# Mutations in a minibinder designed against a Marinobacterium stanieri acetyltransferase

The starting design was a 79-residue minibinder that sat with its four-stranded sheet and adjoining loops against the target, an acetyltransferase (GNAT) domain-containing protein from Marinobacterium stanieri. All structures and binding outcomes described here were computed, and no affinity was measured.

Target sequence: MIRKAEARDAEAFCNVIRTSIIELCGLDHKGNKDILDEWLENKTVENCKKWILDECSNSFVAEKNGNIVGISHIGINGYLFLCYVLPCVKGLGIGGKLLSAAENSVTELGLMSISLQSTITAKGFYEHYGYIEDAELKNSLEYCKPIMK

Starting binder sequence: MSEEEKAKEILEEIYKKYGKEKVLEALKKRKPIKYKEGGKTYLVSVYKDKLYIEILDKFGSLQSYISVPLENLGIKIED

A model of the two together, with the target as the first chain:
Amino acid sequence: MIRKAEARDAEAFCNVIRTSIIELCGLDHKGNKDILDEWLENKTVENCKKWILDECSNSFVAEKNGNIVGISHIGINGYLFLCYVLPCVKGLGIGGKLLSAAENSVTELGLMSISLQSTITAKGFYEHYGYIEDAELKNSLEYCKPIMK
Amino acid sequence: MSEEEKAKEILEEIYKKYGKEKVLEALKKRKPIKYKEGGKTYLVSVYKDKLYIEILDKFGSLQSYISVPLENLGIKIED
Repeated sequence: MIRKAEARDAEAFCNVIRTSIIELCGLDHKGNKDILDEWLENKTVENCKKWILDECSNSFVAEKNGNIVGISHIGINGYLFLCYVLPCVKGLGIGGKLLSAAENSVTELGLMSISLQSTITAKGFYEHYGYIEDAELKNSLEYCKPIMK
Repeated sequence: MSEEEKAKEILEEIYKKYGKEKVLEALKKRKPIKYKEGGKTYLVSVYKDKLYIEILDKFGSLQSYISVPLENLGIKIED
């Protein structure tokens, strides 16, 4: 079940982000401690609570059997900041539902497109959902999807 | 340094790079501006009566954000 994130979700929200980065994004960090430390530095419960409560963005959680197993976070400017699931639910379509909820939350704001920077790990995921790599340079990891009218 | 002062510094660097008139035109249309420096990405946008700067690290992760009333920056956006 997908729902809006609430302040009480901040710990689980943070855990999903950190666990997914550590366990699913090996292509990106390759187990390098310095890369992981820098990437995870601002992924704290306090920051997650701030992001969830931020009026200039929309945050979502996926619940399964009473547990939060996925999150997404999109700015009202059309920039998708976060879309992560726990390893235990990888490949079950939950990421797509979180992405759709985020996209739908900004569709009526007059935006031309939704933009993001993908991890290497998630390239196939975003391409599957209609995102196109936006840069002139190969392997930019910057993606864009037009908002259809 | 206050959020307002930091926002002004970031805007001045963006003005230098892209030209003040072009930057203000994009903000007037509520089009986000992407500015990269020092391994970070700054997304500058307008929502309601405020300017927002989202700061992304080199991994594309949201590090922090700044919000400042447009009035405090001398920026006018038409309805």

In the starting model, binder L43 and L56 rested on target Y79, with L56, E54 and L62 gathered around target F81. Binder Y47 and Y52 lay against target I76 and C56, respectively, and the loop residue F59 reached target I35, E38 and W39. Polar contacts included salt bridges from binder K34 and K36 to target E142, and hydrogen bonds from binder E54 to target N77 and from binder Y65 to target D54. Each round mutated the current lead, initially this design, and was compared with it.

1. G60A left predicted affinity about the same. The binder's loop glycine had only grazed target F81 and Q117, whereas alanine set its methyl group against Q117. There appeared to be room for the methyl but little to gain from it, and the mutation was not kept.

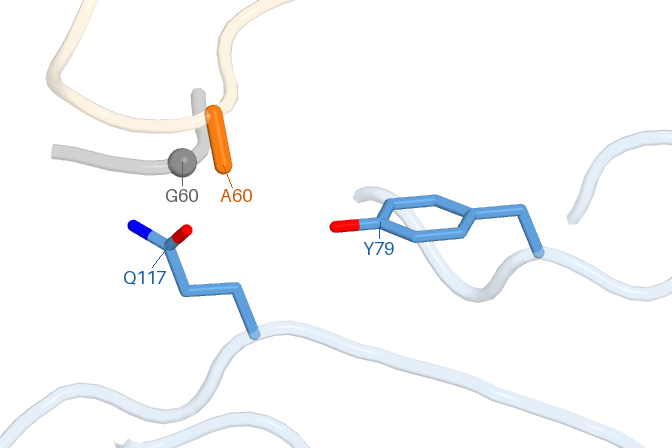
G60A near target Y79 and Q117, with the old side chain in gray, the new one in orange and target residues in blue. Here and below, any dashes link polar atoms that lie close in one sampled model; the text follows the consensus of the predictions, so the two can differ.

2. With L43T, predicted affinity decreased. Leucine on the binder's second strand had covered the ring of target Y79, and the shorter, more polar threonine may have been a poor substitute on that aromatic surface. The mutant could not be placed reliably on the target, so this remained an inference. Leucine was retained.

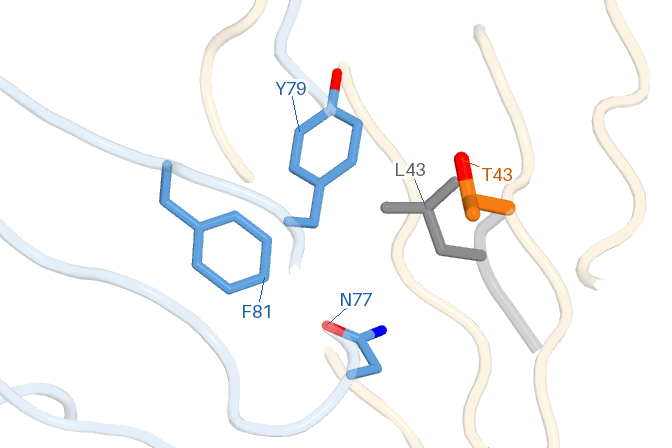
L43T, shown with target N77, Y79 and F81.

3. K34R made no appreciable difference to predicted affinity. Arginine on the first strand preserved the salt bridge that lysine had formed with target E142 and also lay against that residue. Either positive side chain seemed adequate, and the current lead kept lysine.

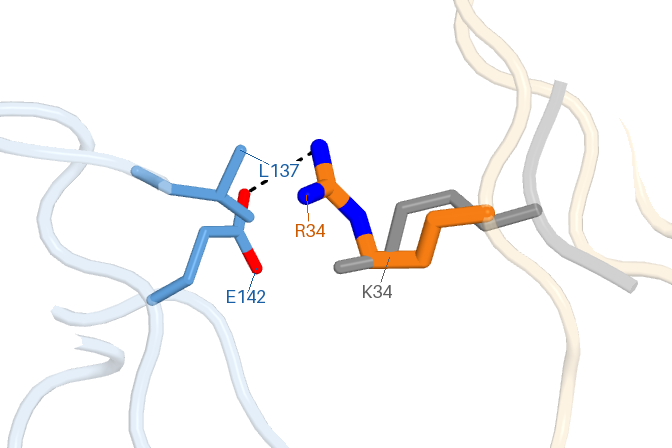
K34R, shown with target L137 and E142.

4. Predicted affinity was far lower with L43E. This second-strand mutation put a carboxylate where leucine had met target Y79, and again no trustworthy model of the complex emerged. Together with the threonine result, it suggested that the site needed a nonpolar side chain, with a negative charge more costly than a hydroxyl. The mutation was dropped.

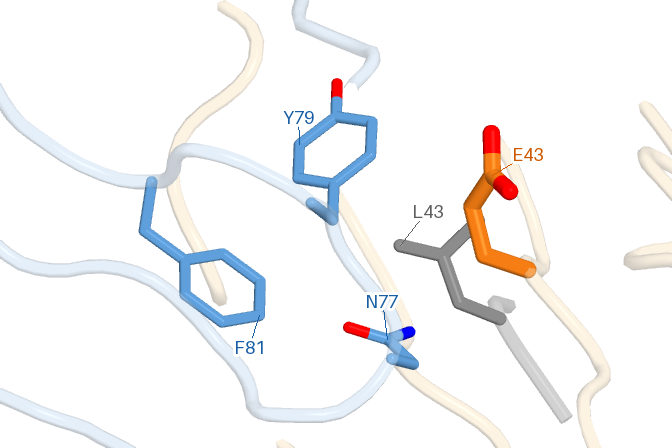
L43E beside target N77, Y79 and F81.

5. S45N gave a predicted affinity similar to that of the current lead. Serine on the second strand had just brushed target N77, and the larger asparagine made fuller contact. One polar side chain resting against another apparently added little, and serine stayed.

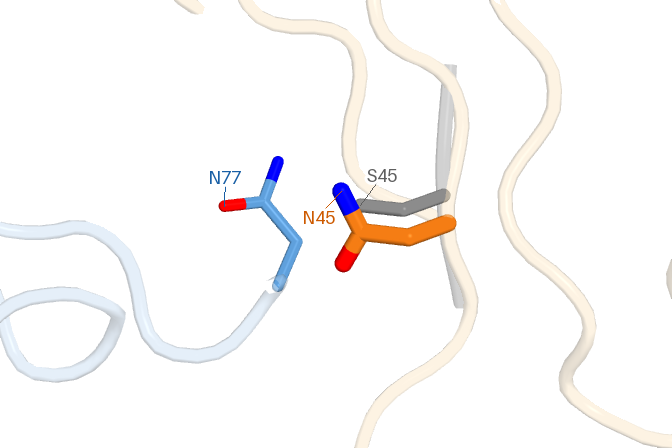
S45N next to target N77.

6. After Y47H, predicted affinity was essentially unchanged. Histidine on the second strand lay against target I76, as tyrosine had, suggesting that a smaller flat ring could cover this hydrophobic side chain equally well. It was not carried forward.

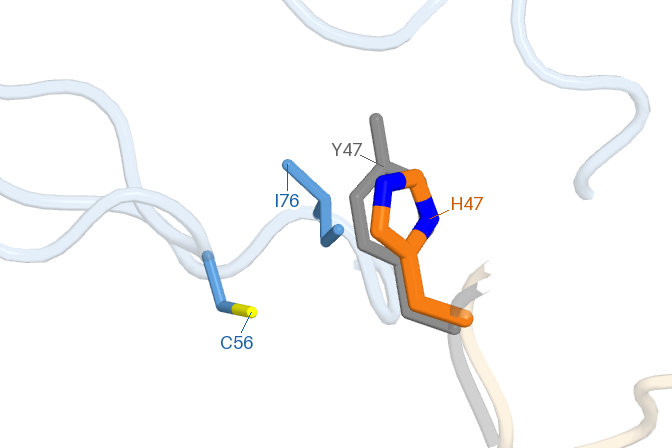
Y47H, shown with target C56 and I76.

7. D79N had no clear effect on predicted affinity. The mutation removed a side-chain charge from the binder's last residue, which made no persistent contact with the target in either form. The current lead was unchanged.

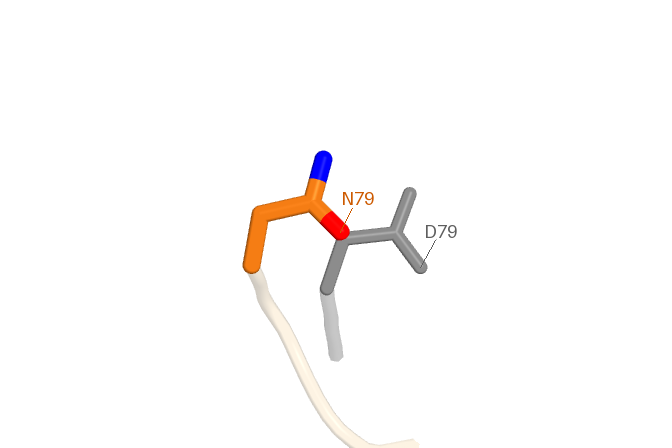
D79N, with no target residue close enough to be drawn.

8. For Q63L, predicted affinity held roughly level. Glutamine and leucine at this fourth-strand position both only skimmed target N42, so the added hydrophobicity probably found little surface to bury. Glutamine was kept.

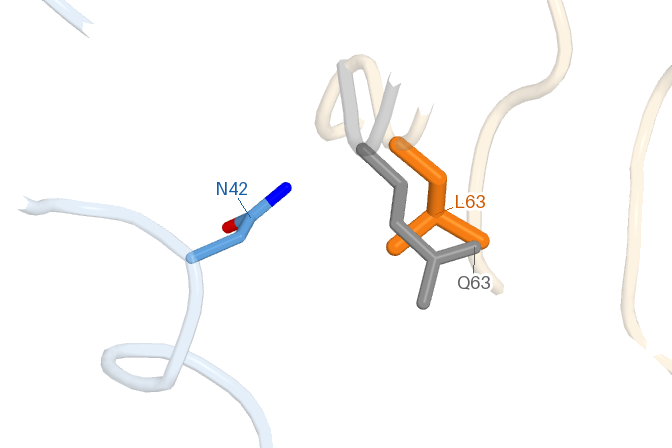
Q63L near target N42.

9. L56A produced a large increase in predicted affinity. Leucine on the third strand had contacted target Y79 and F81, while alanine touched only F81. Elsewhere, binder T41 settled against Y79, S45 formed a hydrogen bond to target N77, and K36 came to rest on target E142, although binder L62 lost its backbone hydrogen bond to target N42. The leucine may have been too bulky, holding the sheet away from the two aromatic rings. This mutant became the current lead.

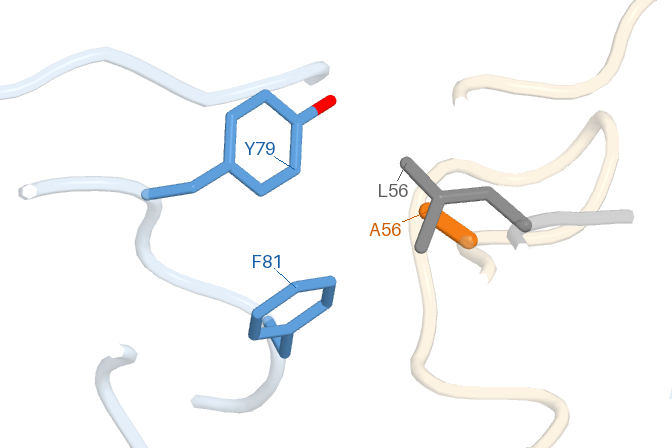
L56A, shown with target Y79 and F81.

10. Predicted affinity decreased sharply with Y52M. Methionine on the third strand still touched target C56, but the contacts from binder T41 to target Y79 and from S45 to N77 disappeared, while binder L62 and Q63 gained backbone hydrogen bonds to target N42. A flexible chain may have supported the seating of the sheet less well than the broad, rigid tyrosine ring. Tyrosine was retained.

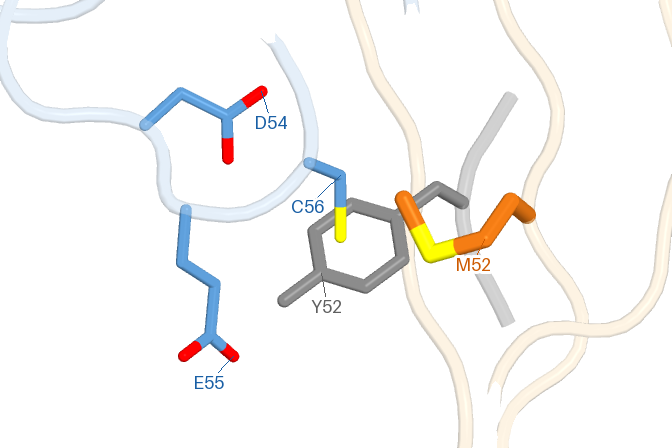
Y52M alongside target D54, E55 and C56.

11. Y47L lowered predicted affinity greatly. In the current lead, this second-strand tyrosine spanned target E55 and I76, whereas leucine reached only I76. Binder K50 replaced K48 as the salt-bridge partner of E55, and the binder's T41 and S45 contacts were lost. Since histidine had been tolerated, though before L56A, a flat ring seemed to matter more here than hydrophobicity alone. The mutation was discarded.

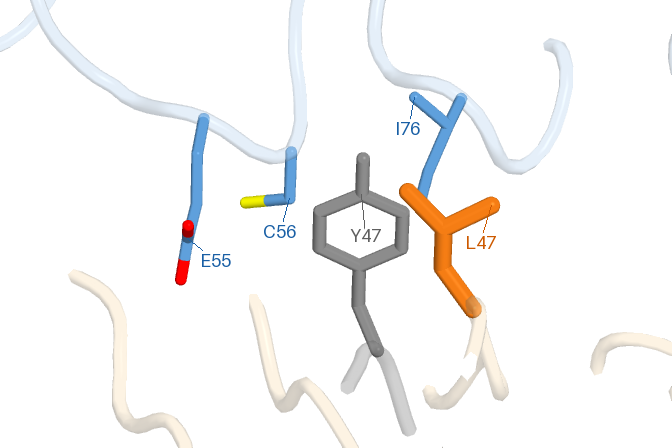
Y47L, shown with target E55, C56 and I76.

12. With K36Y, predicted affinity was much lower. Lysine on the first strand had formed a salt bridge with target E142 and a hydrogen bond to target Q117, while tyrosine made no lasting target contact. Binder S61 also lost its hydrogen bond to target W39, and the T41 and S45 contacts were again absent. This acidic, polar patch probably needed a long, positively charged partner, and lysine remained.

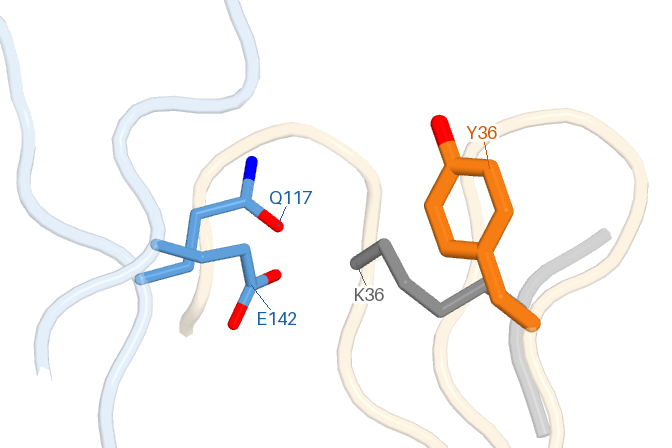
K36Y near target Q117 and E142.

13. Y65R increased predicted affinity. Tyrosine on the fourth strand had rested against target K50, W51 and D54. Arginine lay along target D54 and C56, forming a salt bridge with D54, a hydrogen bond to H73 and a backbone hydrogen bond to K50. An unfavorable close approach between binder E54 and target D54 also disappeared, and binder Y47 and F59 gained contacts with target C56 and D28, respectively. A positive charge in this acidic neighborhood plausibly explained the gain, which came despite the loss of the binder's T41 and S45 contacts. The double mutant L56A/Y65R became the current lead.

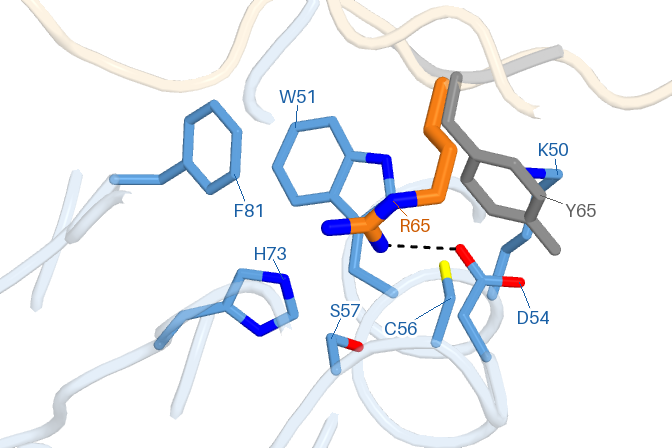
Y65R among target K50, W51, D54, C56, S57, H73 and F81.

14. K34I caused a steep decrease in predicted affinity. By this stage the first-strand lysine only grazed target E142. Isoleucine instead contacted target Y79, and the binder shifted, losing the contacts of Y47 with target E55 and C56 and the salt bridge from K48 to E55. Given that arginine had been tolerated earlier, a hydrophobic side chain here may have drawn the binder into a poorer position. Lysine was kept.

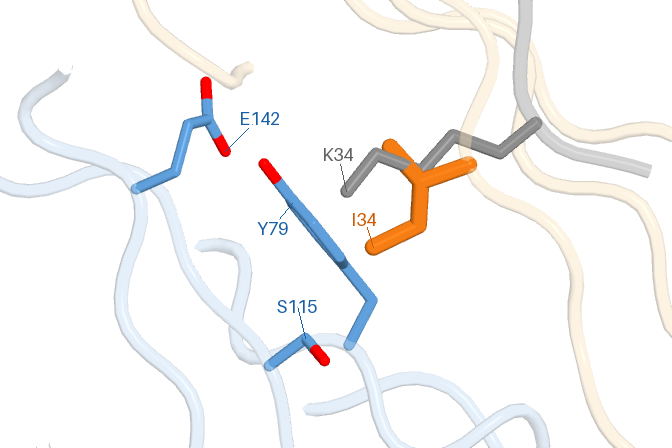
K34I, shown with target Y79, S115 and E142.

15. Predicted affinity was also far lower for P32L. The loop proline had made no consistent target contact, but leucine lay against target N77 and Y79. The binder moved, bringing its K34 to target S115, D134 and L137 and breaking the same Y47 and K48 contacts as in the previous round. Either the new hydrophobic contact or the loss of proline's backbone constraint could have caused the displacement. Proline stayed.

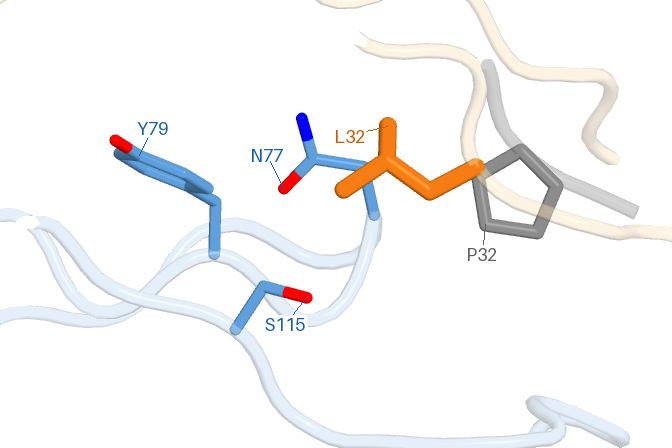
P32L with target N77, Y79 and S115, the old binder overlaid on the new pose.

16. K29R left predicted affinity close to that of the current lead. Neither lysine nor arginine at this position in the binder's second helix engaged the target steadily, and the charge was conserved. The mutation was not adopted.

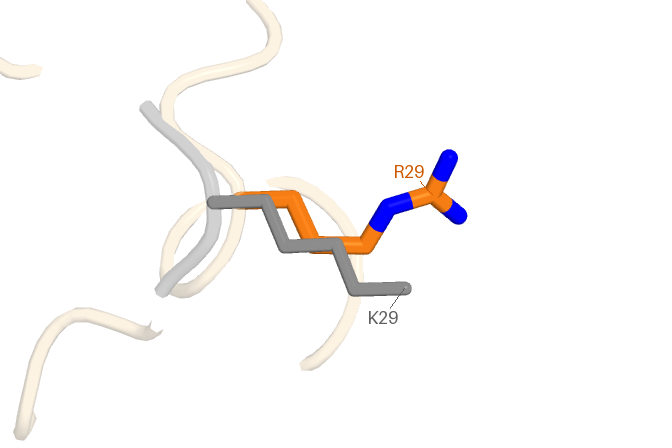
K29R, with no target residue near enough to appear.

The best design overall was L56A/Y65R, whose predicted affinity was far higher than that of the starting design and whose interface was modelled with confidence.

Final binder sequence: MSEEEKAKEILEEIYKKYGKEKVLEALKKRKPIKYKEGGKTYLVSVYKDKLYIEIADKFGSLQSRISVPLENLGIKIED

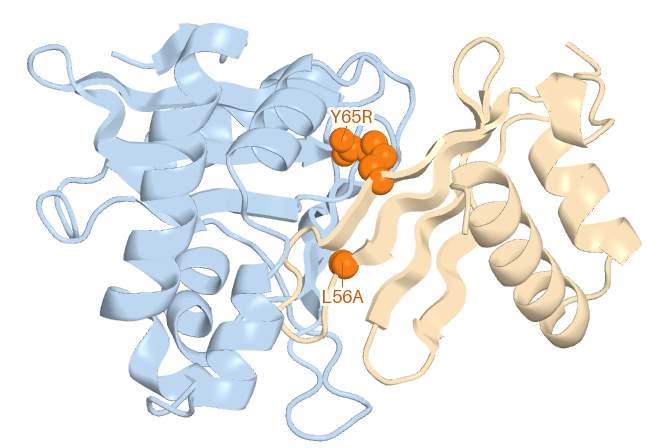
The final complex, with the target in pale blue, the binder in pale orange and the side chains that differ from the start as orange spheres.

For the aromatic patch at target Y79 and F81, the predictions favored a nonpolar leucine at binder position 43 and a small alanine at position 56. Along target E55, C56 and I76, they favored rings at binder positions 47 and 52. Positive side chains suited the acidic sites, with binder K36 paired to target E142 and R65 to D54. The final model also placed binder K48 against target E55, F59 against D28, I35 and W39, L62 against W51 and F81, and E54 against N77 and F81, although these four positions were never mutated.

The predictions argued against threonine or glutamate at binder position 43, a bulky leucine at 56, nonaromatic replacements at 47 or 52, and an uncharged ring at 36. They also disfavored new hydrophobic side chains at 32 or 34, which reached target Y79 but were accompanied by a displaced binder and much lower predicted affinity.